# Reading a nanobody interface on PqqD, mutation by mutation

The surface covered by this binder was a strand edge flanked by loops and helices, with a greasy patch of leucines ringed by charged side chains. It belonged to PqqD, the pyrroloquinoline quinone biosynthesis peptide chaperone from Pseudomonadota, a small protein that holds the precursor peptide of the cofactor PQQ. The binder was a nanobody, a single antibody domain that reaches its target mainly through three loops, CDR1, CDR2 and CDR3.

All structures and binding outcomes here were computed, not measured: each verdict is a prediction drawn from a modelled interface.

Target, PqqD: MRRGEVGASKTLSRADRPRLPAYVRLQRDETRESWVLQGPERVLLLDETSKEILDLCNGERSVAAIVTMLCEAYDAPVAVIEQDVLAVLRLLADKRLLDWRASDETA

Starting nanobody: QVQLQESGGGLVQAGGSLRLSCAASGRTGSLYSMGWFRQAPGKEREFVATISWSGGSTYYTDSVKGRFTISRDNAKNTVYLQMNSLKPDDTAVYYCAADVFEDIGGSPYYEADYWGQGTQVTVSS

Predicted structure:
């Protein structure tokens, strides 16, 4: 892997197991009456959909498993849910507010 | 790579209404949060409102609460600011912003990764 292409050539995929890094917290903000994602230098406003996705990100569930669980809970089209999950998680990963364990890692 | 284009600014009498629009392009999928900031002459840019990518969560600075409404149409990748009961103190250049966040320990407290060019709103007395 070339040094200058790290991150650009590796993107969170269906098989990866996303998690919040230890320095990131999912918290309820009563003043804003919403969920927030608190990092070391920034706080992001979340909606219920993003909060529900992140609740399932425990470092043990793959993205594919997360999508399946959301489809079962909400009876929604798989393709729509997968697109939304990947978009949210990739955006957060790009901002270093999410990381993941490789798909072939065993417990 | 996000480009933001504001429209809808102009001159309006106090007590009037105006609706700003901001079209986003350059990134398909969700913009995690969008927002509006403003800068009055001689002042620092200040936060006005933010909205989550789904539109389910909003937050407003106190001086506009109850008068301004932020909304979004994700099919059009567009965010709106409906401004009612306008006051001369609302006169400013209004900026659309994307990936809005609260900057811990910074000043101002709210920031964003991407910014529009701004649109002038002038409220006459």
């Amino acid at each position: 892997m070339r040094r200058g292409e790290v991150g650009a050539s590796k993107t969170l995929s269906r098989a990866d197991r996303p998690r919040l890094p230890a320095y990131v917290r999912l918290q309820r903000d009563e003043t804003r009456e919403s969920w927030v994602l608190q990092g070391p230098e920034r706080v992001l406003l979340l909606d219920e959909t993003s909060k529900e996705i992140l609740d399932l990100c425990n470092g043990e569930r793959s993205v594919a498993a997360i999508v399946t669980m959301l489809c079962e809970a909400y009876d929604a089209p798989v393709a729509v849910i997968e697109q939304d999950v990947l978009a949210v998680l990739r955006l957060l990963a790009d901002k270093r507010l999410l990381d993941w364990r490789a798909s072939d890692e065993t417990a | 790579q996000v480009q933001l284009q504001e429209s809808g600014g102009g001159l309006v009498q106090a007590g009037g209404s105006l609706r700003l629009s901001c079209a986003a392009s350059g990134r398909t999928g969700s913009l995690y949060s969008m927002g509006w900031f403003r800068q009055a002459p001689g002042k620092e840019r200040e936060f006005v409102a933010t909205i989550s990518w789904s539109g389910g969560s909003t937050y407003y600075t106190d001086s506009v609460k109850g008068r301004f409404t932020i909304s979004r149409d994700n099919a059009k990748n567009t965010v709106y600011l409906q401004m009612n009961s306008l006051k001369p103190d609302d006169t400013a250049v209004y900026y659309c912003a994307a990936d809005v966040f609260e900057d811990i320990g910074g000043s101002p407290y709210y920031e964003a990764d991407y910014w529009g060019q701004g649109t002038q709103v002038t409220v006459s007395s």

Both chains are numbered sequentially, so binder numbers follow no antibody scheme. On the target, R42, V43, L44 and L45 formed the strand, L46 and D47 the loop after it, and L91, L92 and K95 part of a helix. In the starting model, binder Y32 (CDR1) packed among the target's leucines, and S52, S54 and S57 (CDR2) gathered around D47. In CDR3, E102 and I104 paired with the strand edge through their backbones, while D99 and D113 formed salt bridges with basic target residues.

Each mutant below was built from the best design so far, which at first was the starting nanobody.

## T58D

T58D versus the best design so far: predicted far worse, so it was dropped. T58 sat in CDR2, grazing target L45 without a firm contact. The model found no confident placement for the mutant, so no new contacts could be read. A likely reason is that the mutation set a negative charge beside a nonpolar leucine.

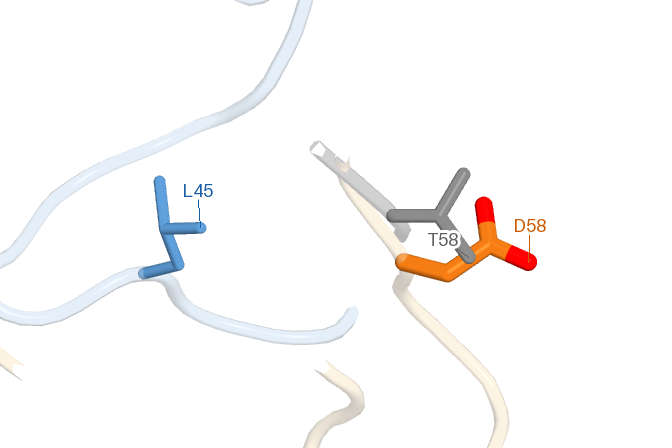
Binder T58D near target L45, with the old side chain in gray, the new one in orange and the target residue in blue. Throughout, dashed lines are the polar contacts of just the one model drawn; the text follows the consensus of the predictions, so the two can differ.

## S52Y, T58I, D99S and F101Y

For this binder, the combination of S52Y, T58I, D99S and F101Y was predicted to hinder binding severely, and the best design so far was kept. In CDR2, S52 had hydrogen-bonded to target D47, and T58 had lain close to L45. In CDR3, D99 had held a salt bridge with K95, and F101 had packed on R42. The mutant's pose was too uncertain to show what replaced these contacts. Losing the acid at 99 may have hurt, since it removed the partner of a basic residue, but the four mutations cannot be separated.

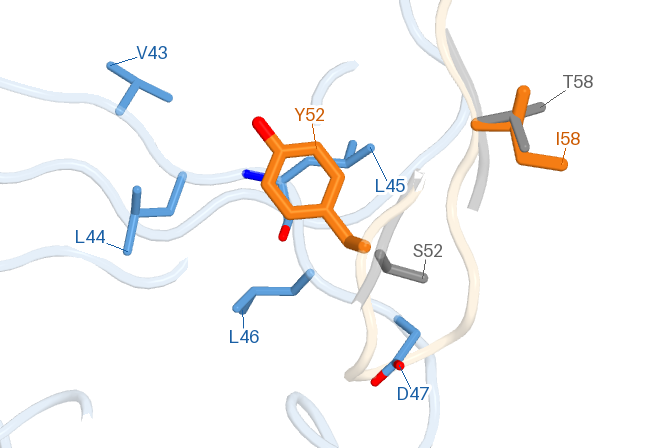
Binder S52Y and T58I, laid onto the earlier design's pose, near target V43, L44, L45, L46 and D47.

## S54N, E102Y, P108W and Y110W

By the model's reckoning, the mutant carrying S54N, E102Y, P108W and Y110W was a stronger binder than the best design so far, and it took over that role. In CDR2, N54 kept a side-chain hydrogen bond to target D47 but lost the backbone one that S54 had made. In CDR3, Y102 gave up E102's salt bridge with R32, yet packed on R32, V43 and L45, hydrogen-bonded to D29 and kept the backbone pairing with V43. W108 and W110 both packed on R32, and W110 also reached L45. Aromatic side chains generally sit well against arginine, which may explain the gain, though no single mutation can claim it.

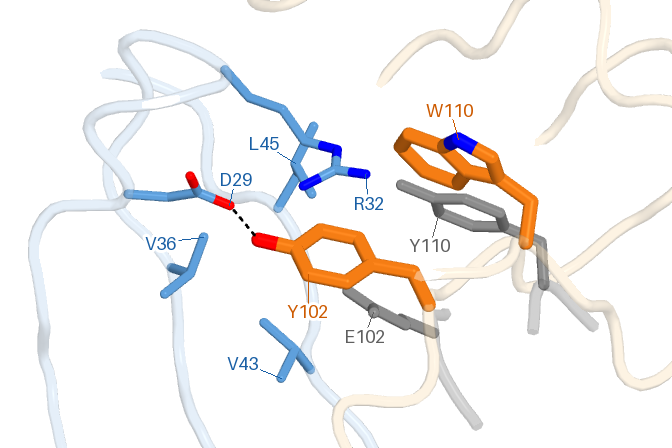
Binder E102Y and Y110W near target D29, R32, V36, V43 and L45.

## Y32F, G56F, S57H and F101L

Placed together in the best design so far, Y32F, G56F, S57H and F101L were predicted to shift binding strongly in the unfavorable direction, and they were discarded. Y32 in CDR1 had packed on target L44, L46, L91 and L92 while hydrogen-bonding to S50 and the backbone of D47. In CDR2, G56 had lain near D47 and S57 had packed on it; in CDR3, F101 had covered R42. No trustworthy pose emerged. Y32F removed a hydroxyl that had been hydrogen-bonding, one plausible cost among four changes.

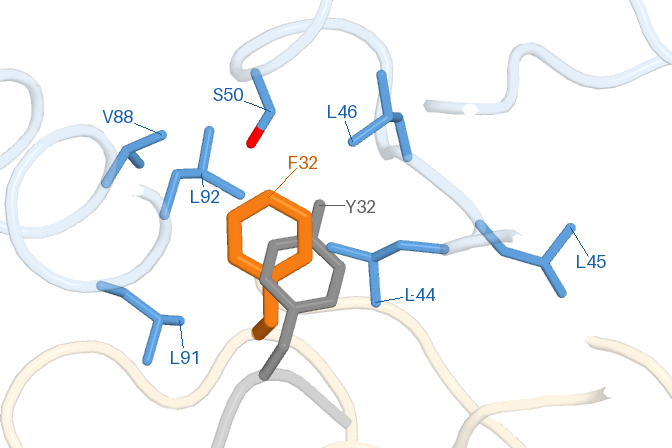
Binder Y32F near target L44, L45, L46, S50, V88, L91 and L92.

## W110R

W110R versus the best design so far: predicted far worse, and not carried forward. This single mutation tested the CDR3 tryptophan that had packed on target R32 and L45. R110 made no steady contact with the target. Nearby, Y59 lost its packing on R32 and S30 its backbone hydrogen bond to K95. New contacts, including a D113 salt bridge with K95, did not rescue the prediction. The likeliest cause was the loss of a broad aromatic surface.

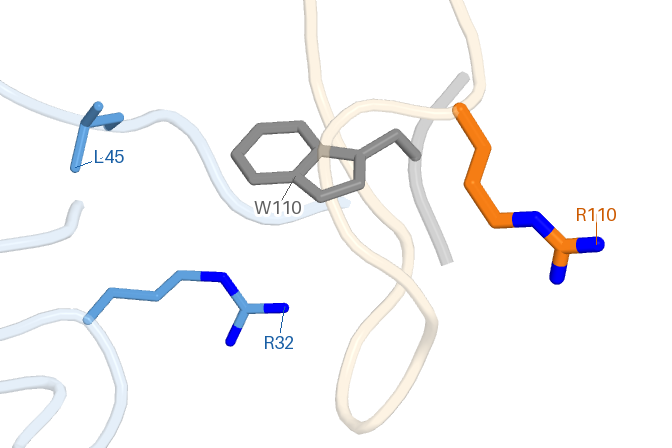
Binder W110R near target R32 and L45.

## W53L and I104T

For this binder, W53L and I104T together were predicted to help binding, and the pair became part of the best design so far. The contacts did not explain why. In CDR2, W53 had hydrogen-bonded to target D47 and S50 and packed on V88, whereas L53 touched nothing steadily. In CDR3, I104 had packed on Q38 and V43, and T104 kept only V43. On paper the mutant had lost contacts, a reminder that a contact tally is not a verdict. Nor can the gain be assigned to either mutation.

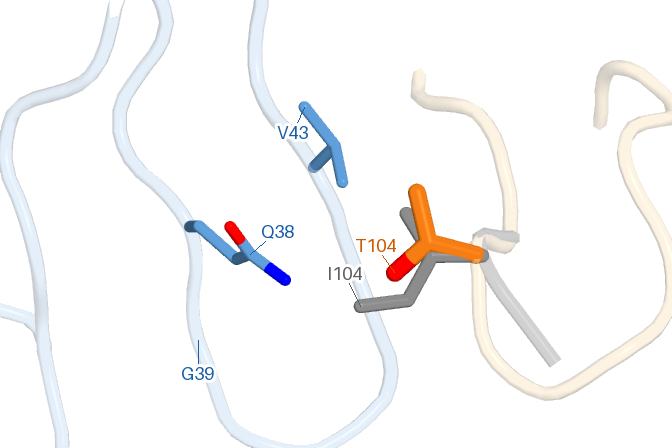
Binder I104T near target Q38, G39 and V43.

## S33A and F101P

By the model's reckoning, the S33A and F101P mutant was a far weaker binder than the best design so far, which stayed in place. S33, in CDR1, had only skimmed target L44, while F101 in CDR3 had packed on R42. The mutant could not be placed with confidence. Proline stiffens a backbone and lacks an aromatic ring, so F101P is a reasonable suspect, but the pair was never split.

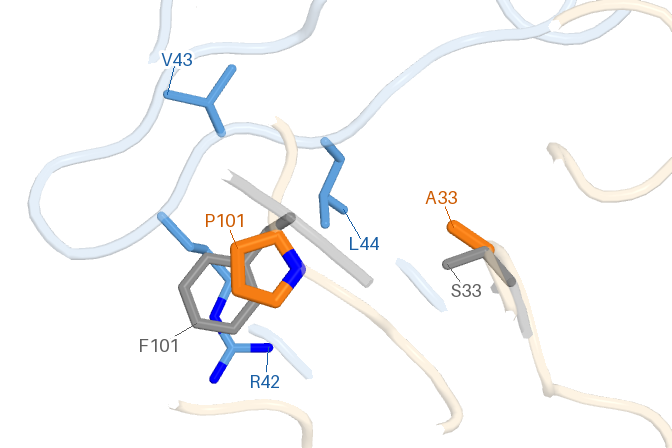
Binder S33A and F101P near target R42, V43 and L44.

## S52N

S52N, placed in the best design so far, was predicted to shift binding favorably, and it was carried forward. S52, in CDR2, had hydrogen-bonded to target D47 and packed on it. N52 kept both contacts and added a side-chain hydrogen bond to the backbone of L45. Nearby, Y32 exchanged its hydrogen bonds to S50 and the D47 backbone for one to the L45 backbone, and G56 gained a backbone hydrogen bond to D47. The amide probably helped by offering more hydrogen-bonding capacity in a still compact side chain.

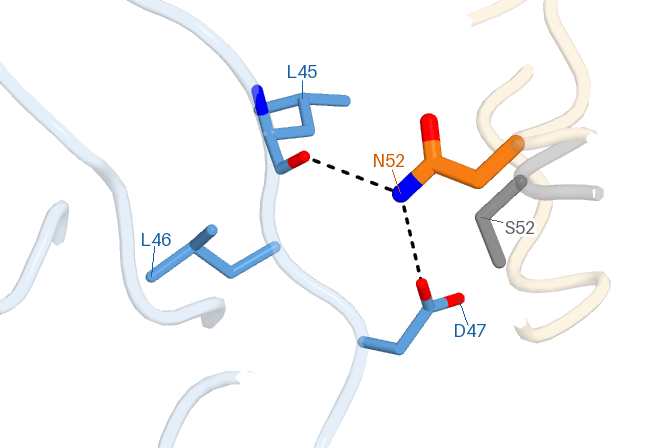
Binder S52N near target L45, L46 and D47.

## T50D

T50D versus the best design so far: predicted far worse, and rejected. T50 lay in CDR2, close to target L45 but without a firm contact. The mutant yielded no dependable pose. As with T58D, a charged group had been placed near a nonpolar side chain, which probably cost more than it returned.

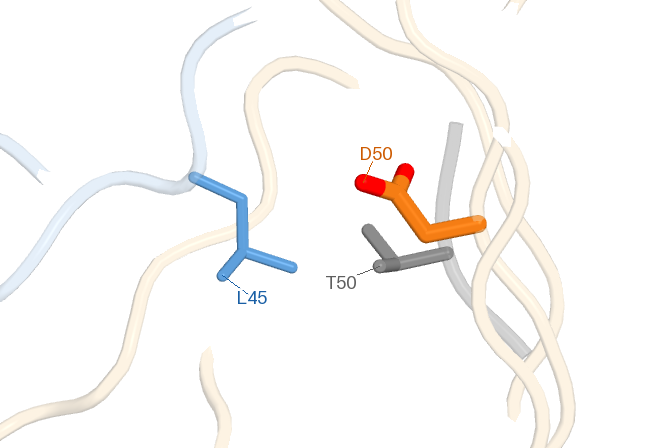
Binder T50D near target L45.

## F101Y

For this binder, F101Y was predicted to be neutral, so the best design so far was left unchanged. F101, in CDR3, packed on target R42. Y101 did the same and added a hydrogen bond to R42, but T104 lost its own hydrogen bond to the R42 backbone. That exchange may account for the level result. Both side chains offered the arginine an aromatic ring.

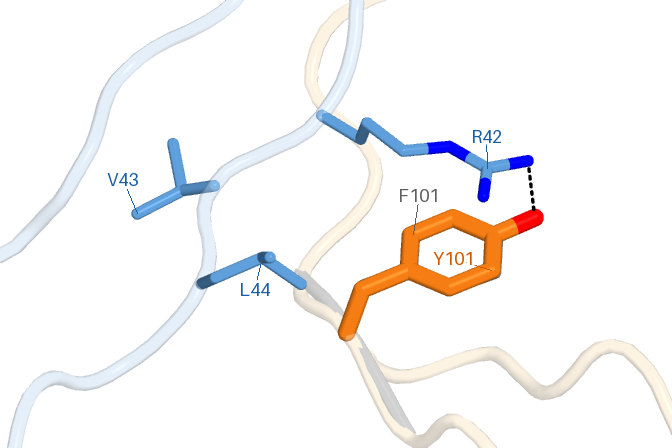
Binder F101Y near target R42, V43 and L44.

## G55L and F101M

By the model's reckoning, the G55L and F101M mutant was a much weaker binder than the best design so far, and it was set aside. G55, in CDR2, had made a backbone hydrogen bond to target D47, and F101 had packed on R42. Neither replacement could be seen in a reliable pose. Leucine's bulk may have crowded the turn at 55, and methionine lacks an aromatic ring, but the two effects remained tangled.

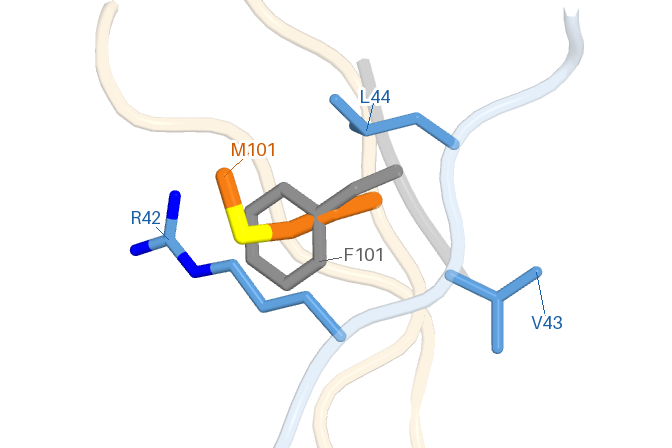
Binder F101M, laid onto the earlier design's pose, near target R42, V43 and L44.

## Y102V and W110E

Placed in the best design so far, Y102V and W110E were predicted to shift binding sharply in the unfavorable direction, and neither was kept. V102 preserved the backbone pairing with target V43 and packed on V43 and L45, but lost Y102's packing on R32. E110 made no steady contact, although its charge was opposite to that of R32. Both mutations removed aromatic surface from around that arginine, the probable weakness here.

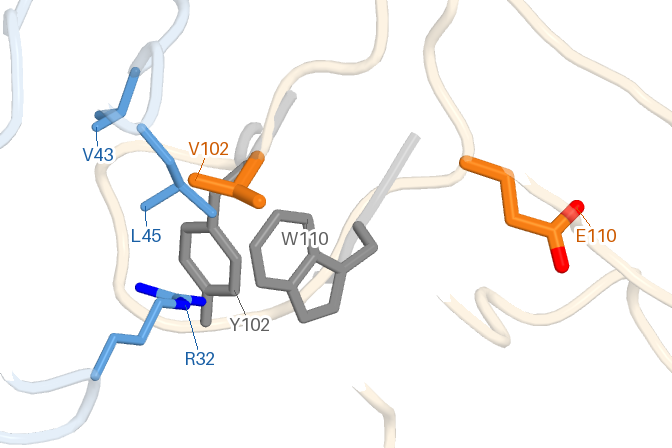
Binder Y102V and W110E near target R32, V43 and L45.

## Y102E

Y102E versus the best design so far: predicted far worse, so Y102 stayed. This mutation restored the starting residue at 102 in the improved background. E102 formed a salt bridge with target R32 and kept the backbone pairing with V43, yet W110 lost its packing on R32 and G105 its backbone pairing with E41. The salt bridge apparently did not make up for the lost aromatic packing.

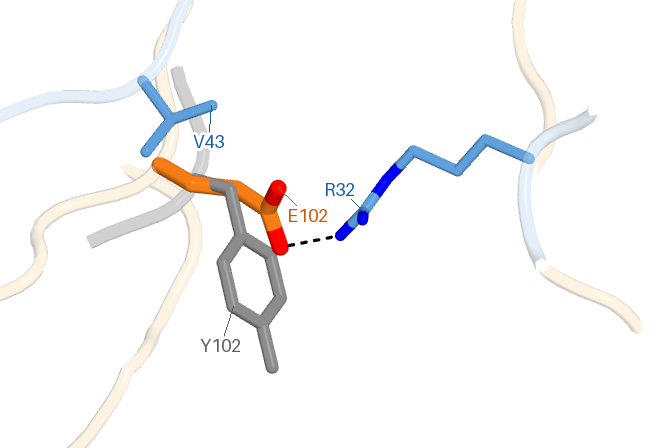
Binder Y102E near target R32 and V43.

## S30D, L31T, T50D and Y102T

For this binder, S30D, L31T, T50D and Y102T were together predicted to hinder binding greatly, and the best design so far stood. In CDR1, S30 had made a backbone hydrogen bond to target K95, and L31 had brushed L91. T50 had been near L45, and Y102 had packed on R32. The model gave no firm pose. T50D had already failed alone, so it probably contributed; the other shares are unknown.

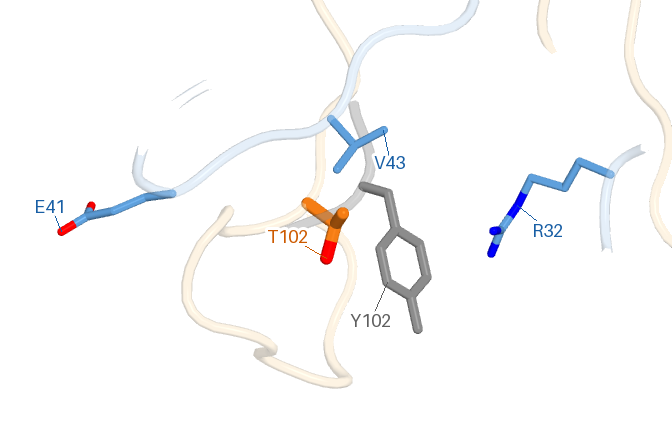
Binder Y102T, laid onto the earlier design's pose, near target R32, E41 and V43.

## N52K

By the model's reckoning, the N52K mutant was a far weaker binder than the best design so far, and N52 was retained. N52 had hydrogen-bonded to target D47 and the L45 backbone. Lysine's positive charge might have been expected to suit D47, but no confident arrangement appeared. Its longer side chain may simply have been too large for this spot.

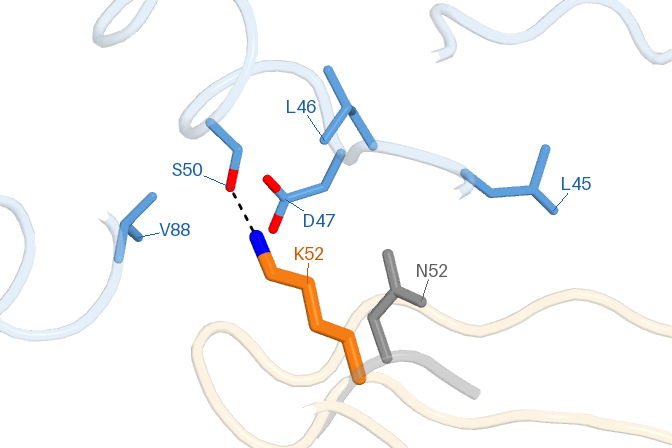
Binder N52K near target L45, L46, D47, S50 and V88.

## Y32T

Y32T, placed in the best design so far, was predicted to shift binding strongly in the unfavorable direction, and it was not adopted. Y32 had packed on target L44, L91, L92 and K95 and hydrogen-bonded to the L45 backbone. T32 kept only the packing on L91 and K95. Threonine was probably too small to fill the space among the leucines.

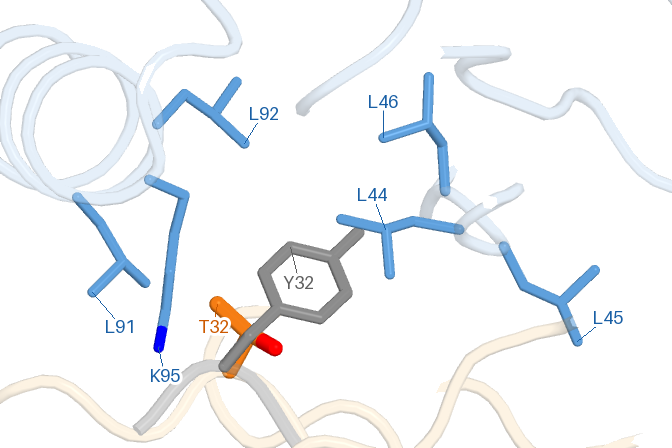
Binder Y32T near target L44, L45, L46, L91, L92 and K95.

## S30L, L31I, Y32W and D99Q

S30L, L31I, Y32W and D99Q versus the best design so far: predicted far worse, and all four were dropped. The first three changed CDR1, where S30 had bonded to target K95 through its backbone, L31 had skirted L91 and Y32 had filled the leucine patch. D99Q replaced the CDR3 acid that had paired with K95. The pose was unresolved. Glutamine carries no charge, so that salt bridge could not have survived, but the blame cannot be divided.

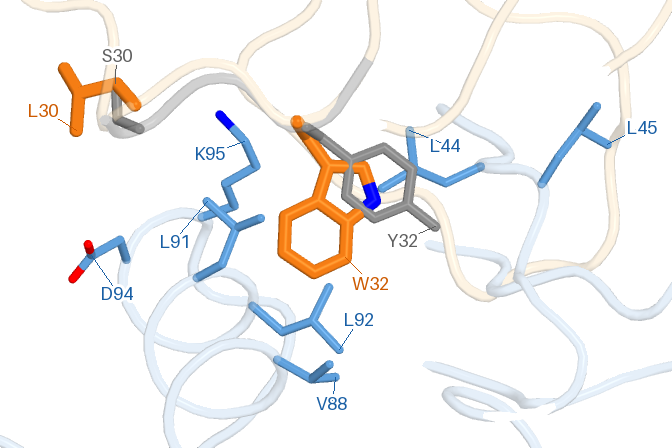
Binder S30L and Y32W, laid onto the earlier design's pose, near target L44, L45, V88, L91, L92, D94 and K95.

## G29L, N52K, S57T and T104G

For this binder, G29L, N52K, S57T and T104G were together predicted to hinder binding badly, and the best design so far remained. G29 had come close to target L91, N52 and S57 had hydrogen-bonded to D47, and T104 had bonded to E41 and R42. No clear pose replaced these contacts. N52K had failed alone and was a likely contributor; T104G also removed a hydrogen-bonding side chain.

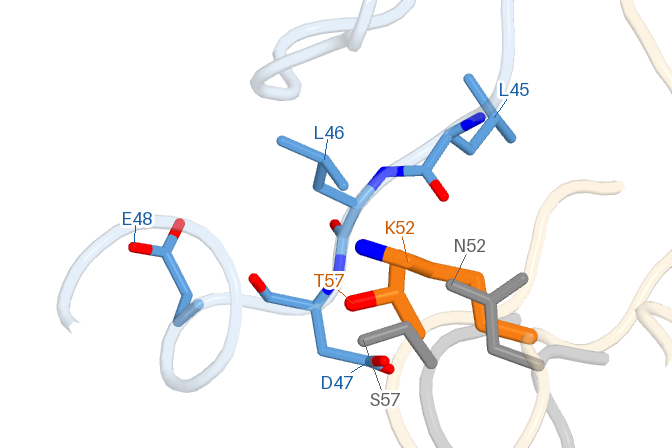
Binder N52K and S57T, laid onto the earlier design's pose, near target L45, L46, D47 and E48.

## The final design

The overall best was the S52N mutant, which also carried W53L, S54N, E102Y, I104T, P108W and Y110W. It was predicted to bind far better than the starting nanobody.

Final nanobody: QVQLQESGGGLVQAGGSLRLSCAASGRTGSLYSMGWFRQAPGKEREFVATINLNGGSTYYTDSVKGRFTISRDNAKNTVYLQMNSLKPDDTAVYYCAADVFYDTGGSWYWEADYWGQGTQVTVSS

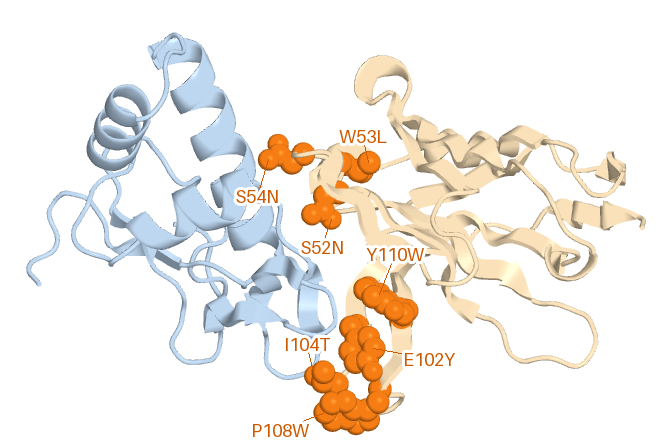
The whole final complex, with the target in pale blue, the binder in pale orange and the side chains that differ from the start as orange spheres.

## What this target wanted from a binder

Around target R32, the predictions favored aromatic side chains at binder positions 102 and 110. Single mutations to glutamate at 102 and arginine at 110 were both predicted to be costly, so a matching charge alone was no substitute.

At the leucine patch, they favored tyrosine at 32, which combined a ring with a hydrogen bond. Threonine failed alone; phenylalanine and tryptophan failed only in groups, so their verdicts are less certain.

Around D47, they favored compact polar residues. Asparagine at 52 was the clearest case, and lysine there was best avoided. Serine at 57 and glycines at 55 and 56 also served this region, though their replacements were tested only in groups.

On R42, position 101 accepted phenylalanine or tyrosine; leucine, methionine and proline appeared only in losing combinations. Aspartates at 99 and 113 supplied charge for K95 and R42, but 113 was never mutated and 99 never tested alone. Threonine at 104 bonded to the strand edge, although its benefit was not separated from that of W53L.

Finally, the predictions advised against aspartate at 50 or 58, close to L45.